Mutating a nanobody against a gamma-butyrobetaine hydroxylase-like domain

The target is a gamma-butyrobetaine hydroxylase-like N-terminal domain-containing protein from Gammaproteobacteria.

Target sequence: MNAPQAIRNLRGPGQLLLQWEDGEHSLSHTRLRGACPCSQCRAARLSGGISLVRDDVRVVQIESQGYGVQLVFSDGHERGIYPWAYLRDLVSK

Starting nanobody, numbered sequentially along the chain: DVQLVESGGGLVQPGGSLRLSCAASGFALSGFDMSWFRQAPGKEREFIGAITYDGGKTYYADSEKGRFTISRDNSKNTLYLQMNSLRPEDTAVYYCAAERVLTVSNIRYLPYWGQGTLVTVSS

All structures here are computed models, and every binding outcome is a prediction drawn from them, not a measurement.

1. The first mutant, E99S+V104W, alters CDR3, where E99 hydrogen-bonds to the backbone of target R11 and V104 grazes target A3, P4 and W84. It is predicted to bind far more weakly than the starting design, which remains the baseline. No reliable complex emerges, so the cause is uncertain, though serine may be too short to keep the hydrogen bond.

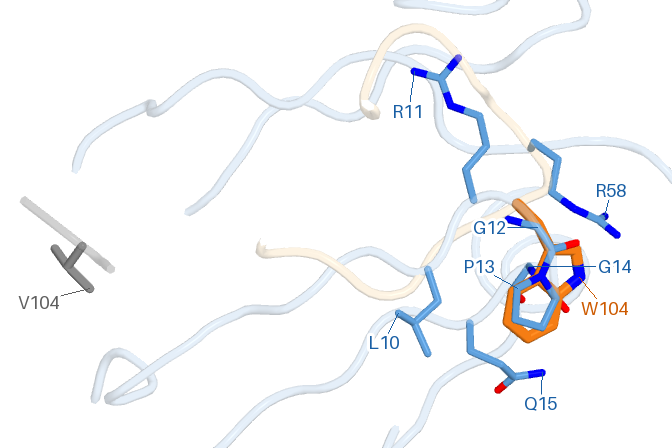
V104W overlaid on the baseline pose, with the old side chain gray, the new one orange and target residues, including L10 to Q15, blue. These views use one predicted model apiece and draw its polar contacts as dashes; the text goes by what most predictions agree on, which may be fewer bonds.

2. Y59Q+Y109I replaces two tyrosines. Y59 in CDR2 rests on target L10 and P13, while Y109 in CDR3 hydrogen-bonds to target N9 and R11 and lies against V60 and I62. The predicted loss is large. The mutant cannot be placed with confidence, but isoleucine's side chain could not supply those hydrogen bonds.

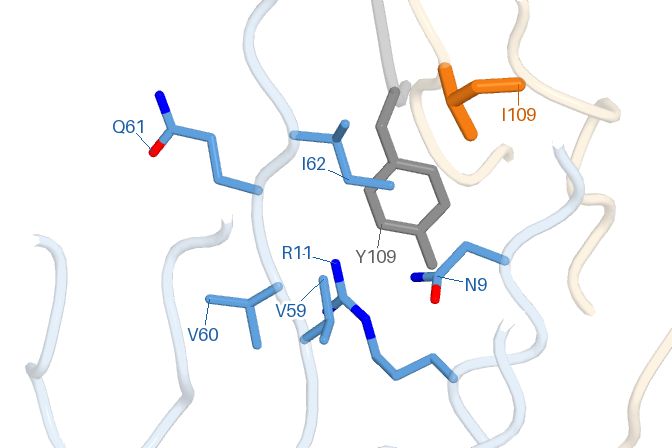
Y109I overlaid on the baseline pose, with target N9, R11 and V59 to I62.

3. V104I+P111F enlarges two CDR3 residues: V104 skims target A3, P4 and W84, and P111 hardly reaches target R11. This mutant is predicted to bind more tightly and becomes the baseline. I104 remains peripheral, but F111 now lies against R11, as does binder E99. An aromatic face suits arginine's flat guanidinium group and plausibly helps, although neither mutation is tested alone.

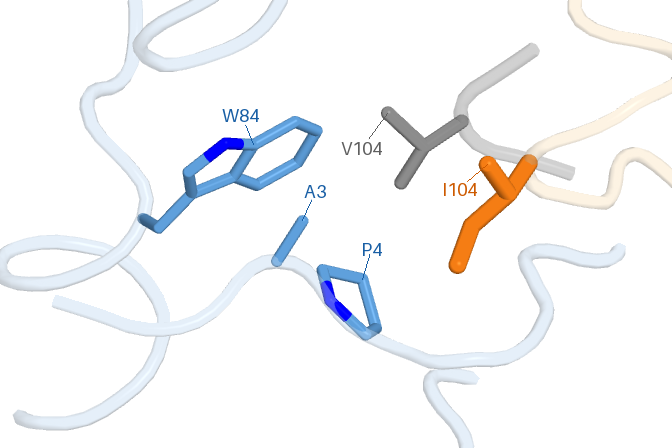
V104I with target A3, P4 and W84.

4. Y109F+F111L removes the hydroxyl that bonds to target N9 and R11, along with the ring covering R11. The result is far inferior by the score. F109 keeps only its packing with target N9 and V60, and L111 scarcely meets R11, suggesting that hydrophobicity alone does not satisfy this polar patch.

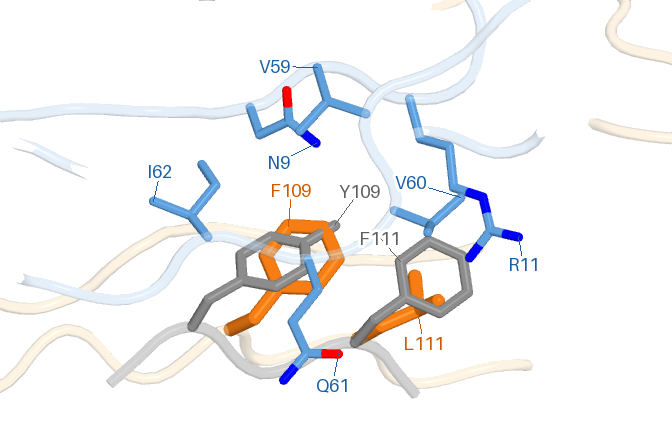
Y109F+F111L with target N9, R11 and V59 to I62.

5. L102Y+Y109D changes the same tyrosine plus CDR3's L102, which pairs backbones with target I7 and contacts I62. Binding is predicted to be much weaker. Y102 touches I7 without the backbone bond, while D109 forms a salt bridge with target R11 and bonds to the I62 backbone. These polar links apparently cannot replace the lost pairing and ring contacts.

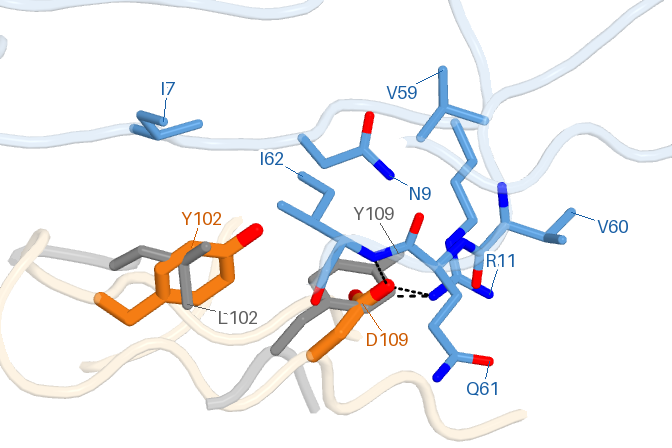
L102Y+Y109D with target I7, N9, R11 and I62.

6. V101I+Y109P alters CDR3's V101, which leans on target R8, and Y109, which spans target N9, R11 and V60 to I62. A large predicted loss follows. I101 still meets R8, but P109 retains only I62, making the missing tyrosine the likelier cause.

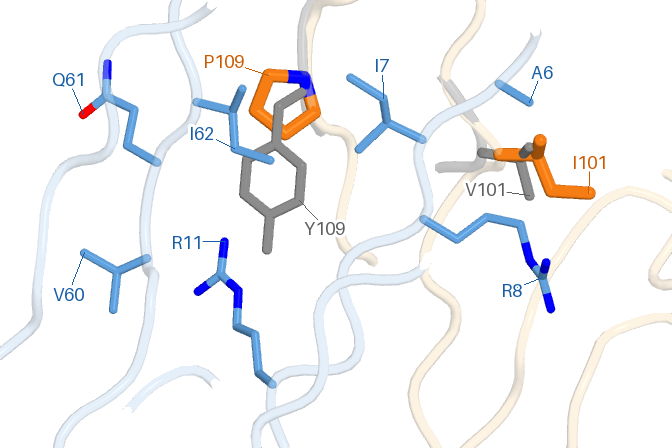
V101I+Y109P with target R8, R11 and V60 to I62.

7. In G31N+F111G, CDR1's G31 has no stable target contact, whereas F111 covers target R11. The mutant is predicted to bind far more weakly. Neither new residue engages the target steadily. Uncovering R11 probably hurts, and glycine may also loosen CDR3.

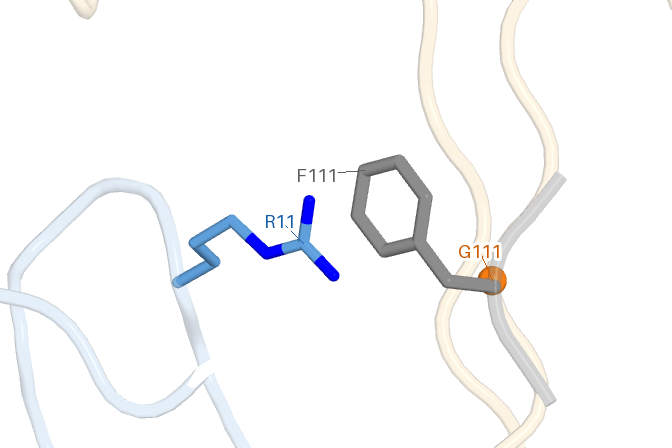
F111G with target R11.

8. T52E+F111W changes CDR2's T52, at the fringe of target R8, and enlarges the ring on target R11. Predicted binding is essentially unchanged, so the baseline stays. W111 preserves the R11 contact. E52 forms a salt bridge with R8 but sits near target E24, so attraction and repulsion may cancel.

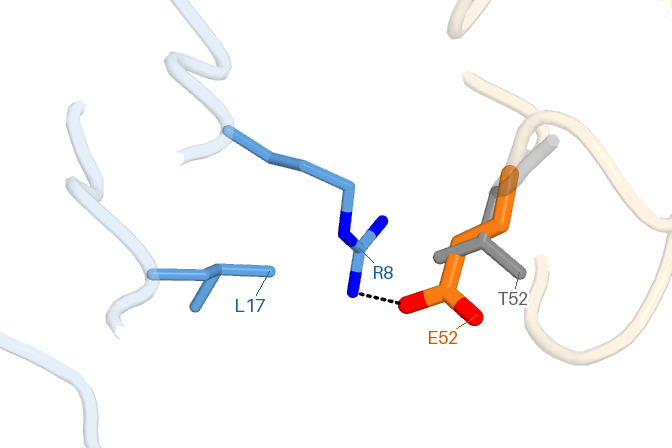
T52E with target R8 and L17.

9. Y59M+F111Y replaces residues resting on target L10 and R11, respectively. By the score it is level with the baseline and is not kept. M59 shifts to target P13, and Y111 stays against R11, which seems to accept any of the large aromatic side chains.

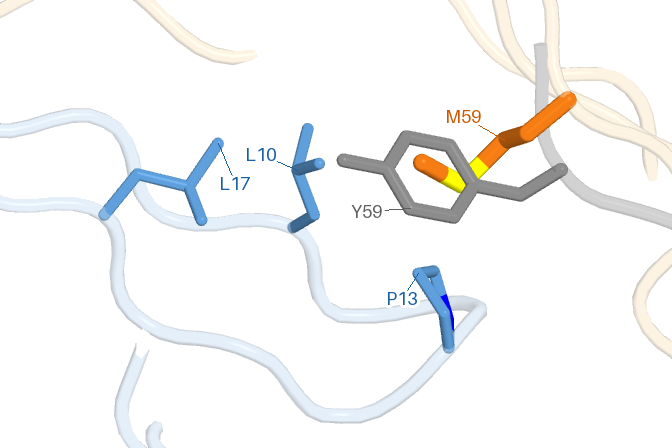
Y59M with target L10, P13 and L17.

10. D33F+Y109F alters CDR1's D33, which salt-bridges target R8 and touches L10, and removes the hydroxyl serving target N9 and R11. The predicted loss is large. No dependable pose is found, perhaps because two polar anchors disappear together.

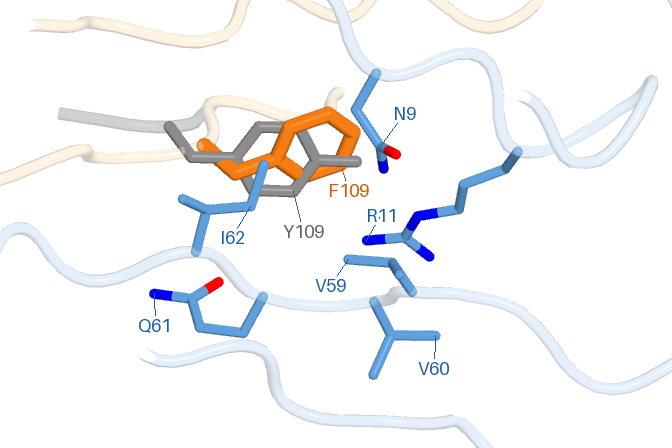
Y109F overlaid on the baseline pose, with target N9, R11 and V59 to I62.

11. Y53W+T103N changes CDR2's Y53, lying on target R8, and CDR3's T103, brushing target Q5 and A6. The prediction hardly moves, and the baseline stands. W53 largely slips off R8 while N103 settles against A6, possibly an even trade.

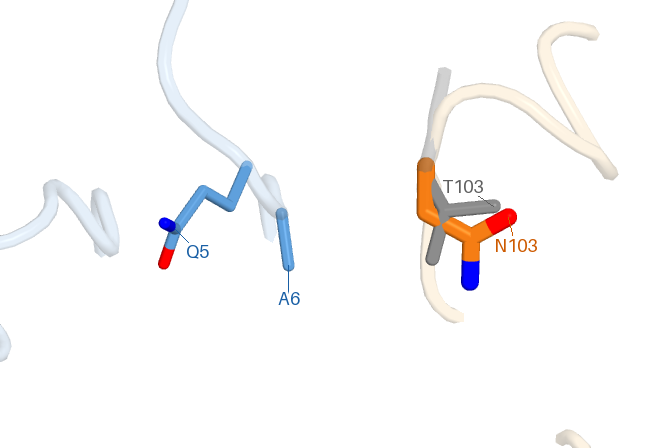
T103N with target Q5 and A6.

12. E99D+F111H alters two partners of target R11: E99 bonds to its backbone and also touches target L10, while F111 covers it. The mutant is predicted to bind more weakly. H111 keeps its contact, and D99 exchanges the backbone bond and packing for a salt bridge with R11. Glutamate's reach may matter more than charge pairing, though the smaller ring could also contribute.

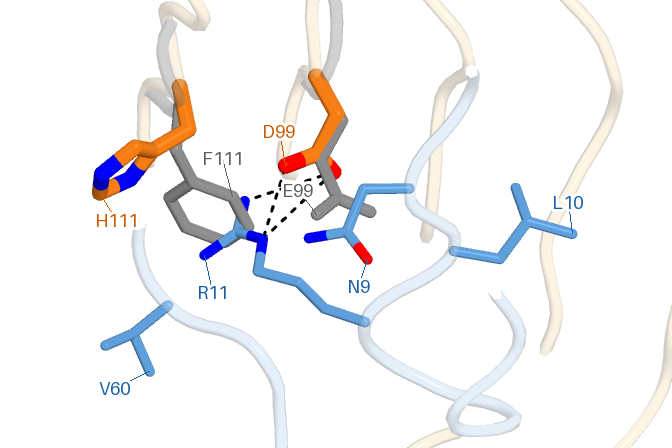
E99D+F111H with target N9, L10, R11 and V60.

13. A50L+E99W adds bulk at CDR2's A50, which has no steady contact, and at E99, beside target L10 and R11. It is far inferior by the score. Without a trustworthy pose, crowding and loss of the glutamate's hydrogen bond are only plausible explanations.

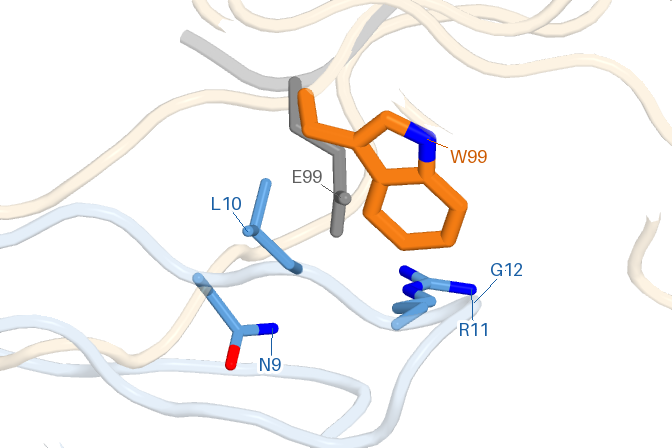
E99W overlaid on the baseline pose, with target N9 to G12.

14. Y53F+F111G changes the rings lying on target R8 and R11. Much weaker binding is predicted. The placement is too uncertain to read contacts, but F111G is shared with mutant 7, which points toward the missing ring at position 111.

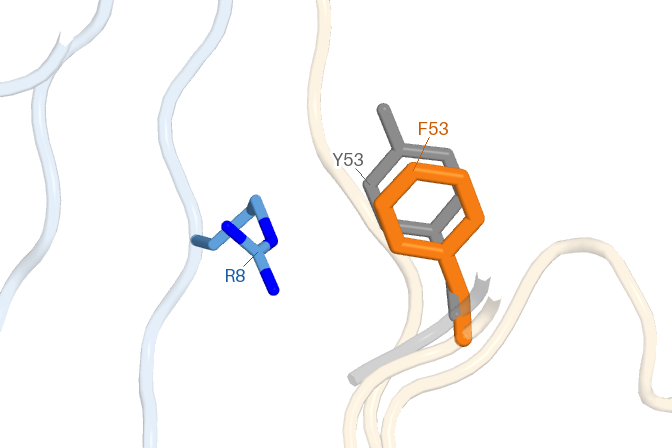
Y53F with target R8.

15. T52S+T103L replaces two marginal threonines, T52 near target R8 and T103 near target Q5 and A6. The result is a predicted gain, and both mutations join the baseline. The new side chains remain marginal, so their own contacts do not explain it. However, binder I104 now packs and pairs backbones with Q5, and binder I107 regains target V69, suggesting a better seated CDR3.

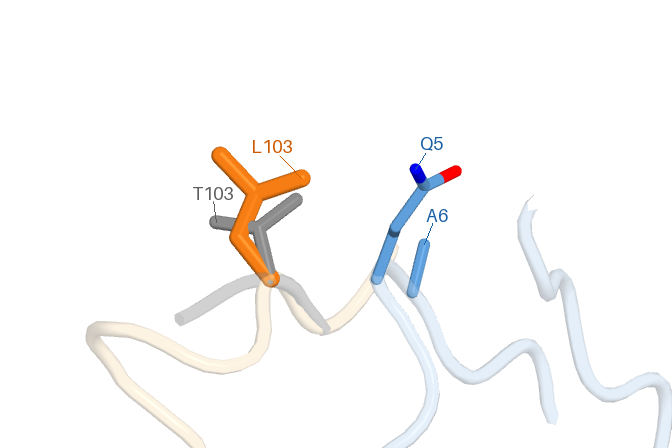
T103L with target Q5 and A6.

16. I104Y+Y109Q alters I104, now against target A3, Q5 and W84, and the tyrosine bonded to target N9 and R11. The mutant is inferior by the score. Y104 preserves its predecessor's contacts, whereas Q109 holds only target Q61 and the I62 backbone. Losing N9 and R11 is the likelier cost.

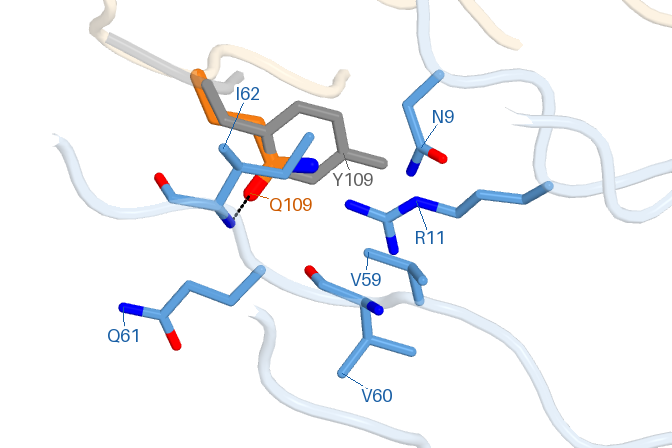
Y109Q with target N9, R11 and V59 to I62.

17. D33V+Y53Q replaces both the acid and the ring that meet target R8. It is predicted to bind more weakly. Q53 hydrogen-bonds to R8 and V33 still touches target L10, but the salt bridge is gone and binder L102 releases target I7. A neutral hydrogen bond may be too little compensation.

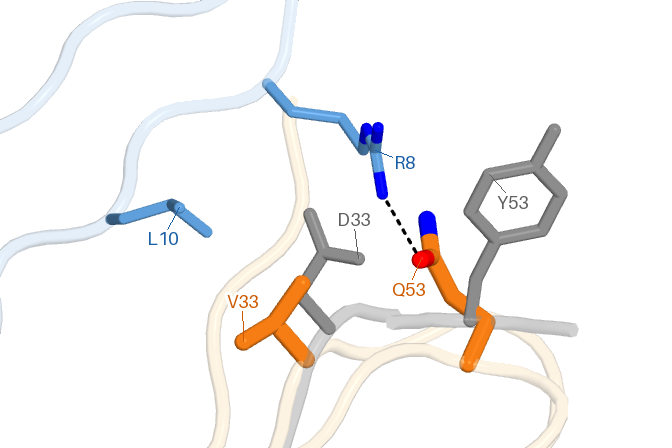
D33V+Y53Q with target R8 and L10.

18. Y53L+L103H changes the ring on target R8 and the leucine skimming target Q5 and A6. Predicted binding stays about the same, and neither mutation is kept. L53 still meets R8, while H103 has no stable contact. Binder L102 again releases target I7, perhaps offset by binder A50 and Y59 reaching target P13.

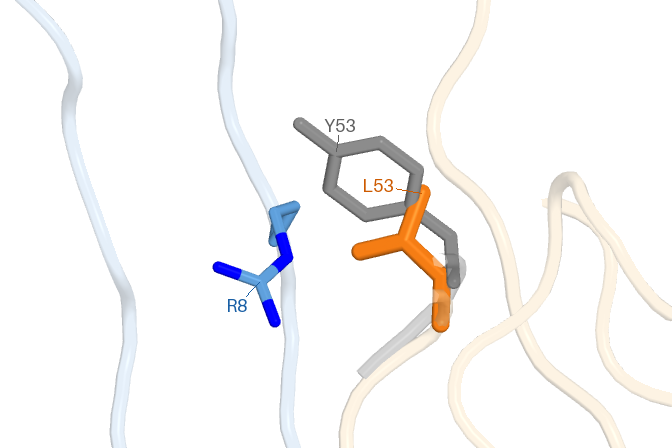
Y53L with target R8.

19. D54N+L110E removes a charge in CDR2 and adds one in CDR3, at positions without steady target contacts. The mutant roughly ties with the baseline by the score and is set aside. Neither new residue engages the target, which probably explains the tolerance.

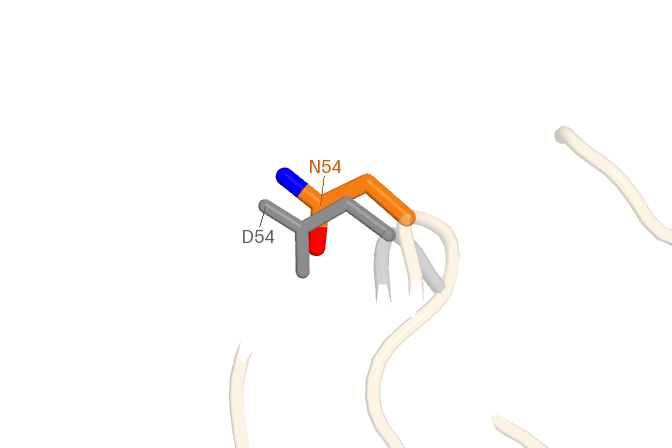
D54N, with no target residue close enough to be drawn.

The best design is mutant 15, which carries T52S+T103L+V104I+P111F. Its interface is modelled with confidence, and it is predicted to bind far more tightly than the starting nanobody.

Final sequence: DVQLVESGGGLVQPGGSLRLSCAASGFALSGFDMSWFRQAPGKEREFIGAISYDGGKTYYADSEKGRFTISRDNSKNTLYLQMNSLRPEDTAVYYCAAERVLLISNIRYLFYWGQGTLVTVSS

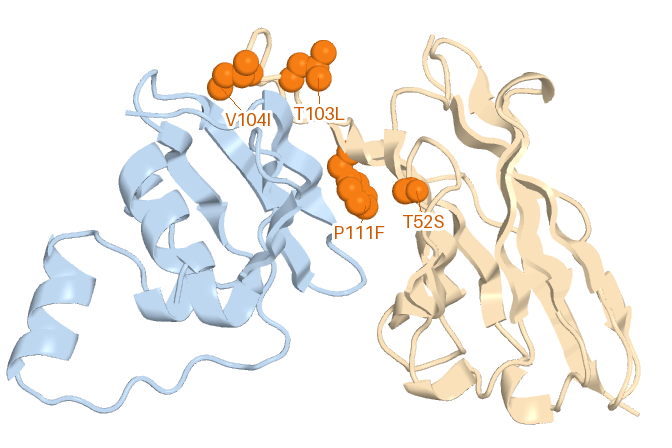
The final complex, with the target pale blue, the binder pale orange and the side chains of T52S+T103L+V104I+P111F as orange spheres.

The predictions favor a binder that follows the target's Q5 to P13 stretch and engages both of its arginines. Around target N9 and R11, they prefer tyrosine at binder position 109 for its ring and hydroxyl, glutamate at 99 for its reach to the backbone, and a large aromatic at 111. At target R8, they favor aspartate at binder position 33, with packing from V101 and the more tolerant position 53.

Hydrophobic residues complete the modelled interface. Binder L102 and I104 pair backbones with target I7 and Q5, binder I107 covers target V69 and W84, and framework F37 and F47 rest on the target's G12 and P13 loop. Binder positions 54 and 110 appear to leave room for variation.

The predictions discourage replacing Y109, shortening or greatly enlarging E99, removing the ring at 111, or making position 33 hydrophobic, and a new salt bridge is no guarantee of a gain. Because the mutations come in pairs, each of these single-position preferences remains an inference.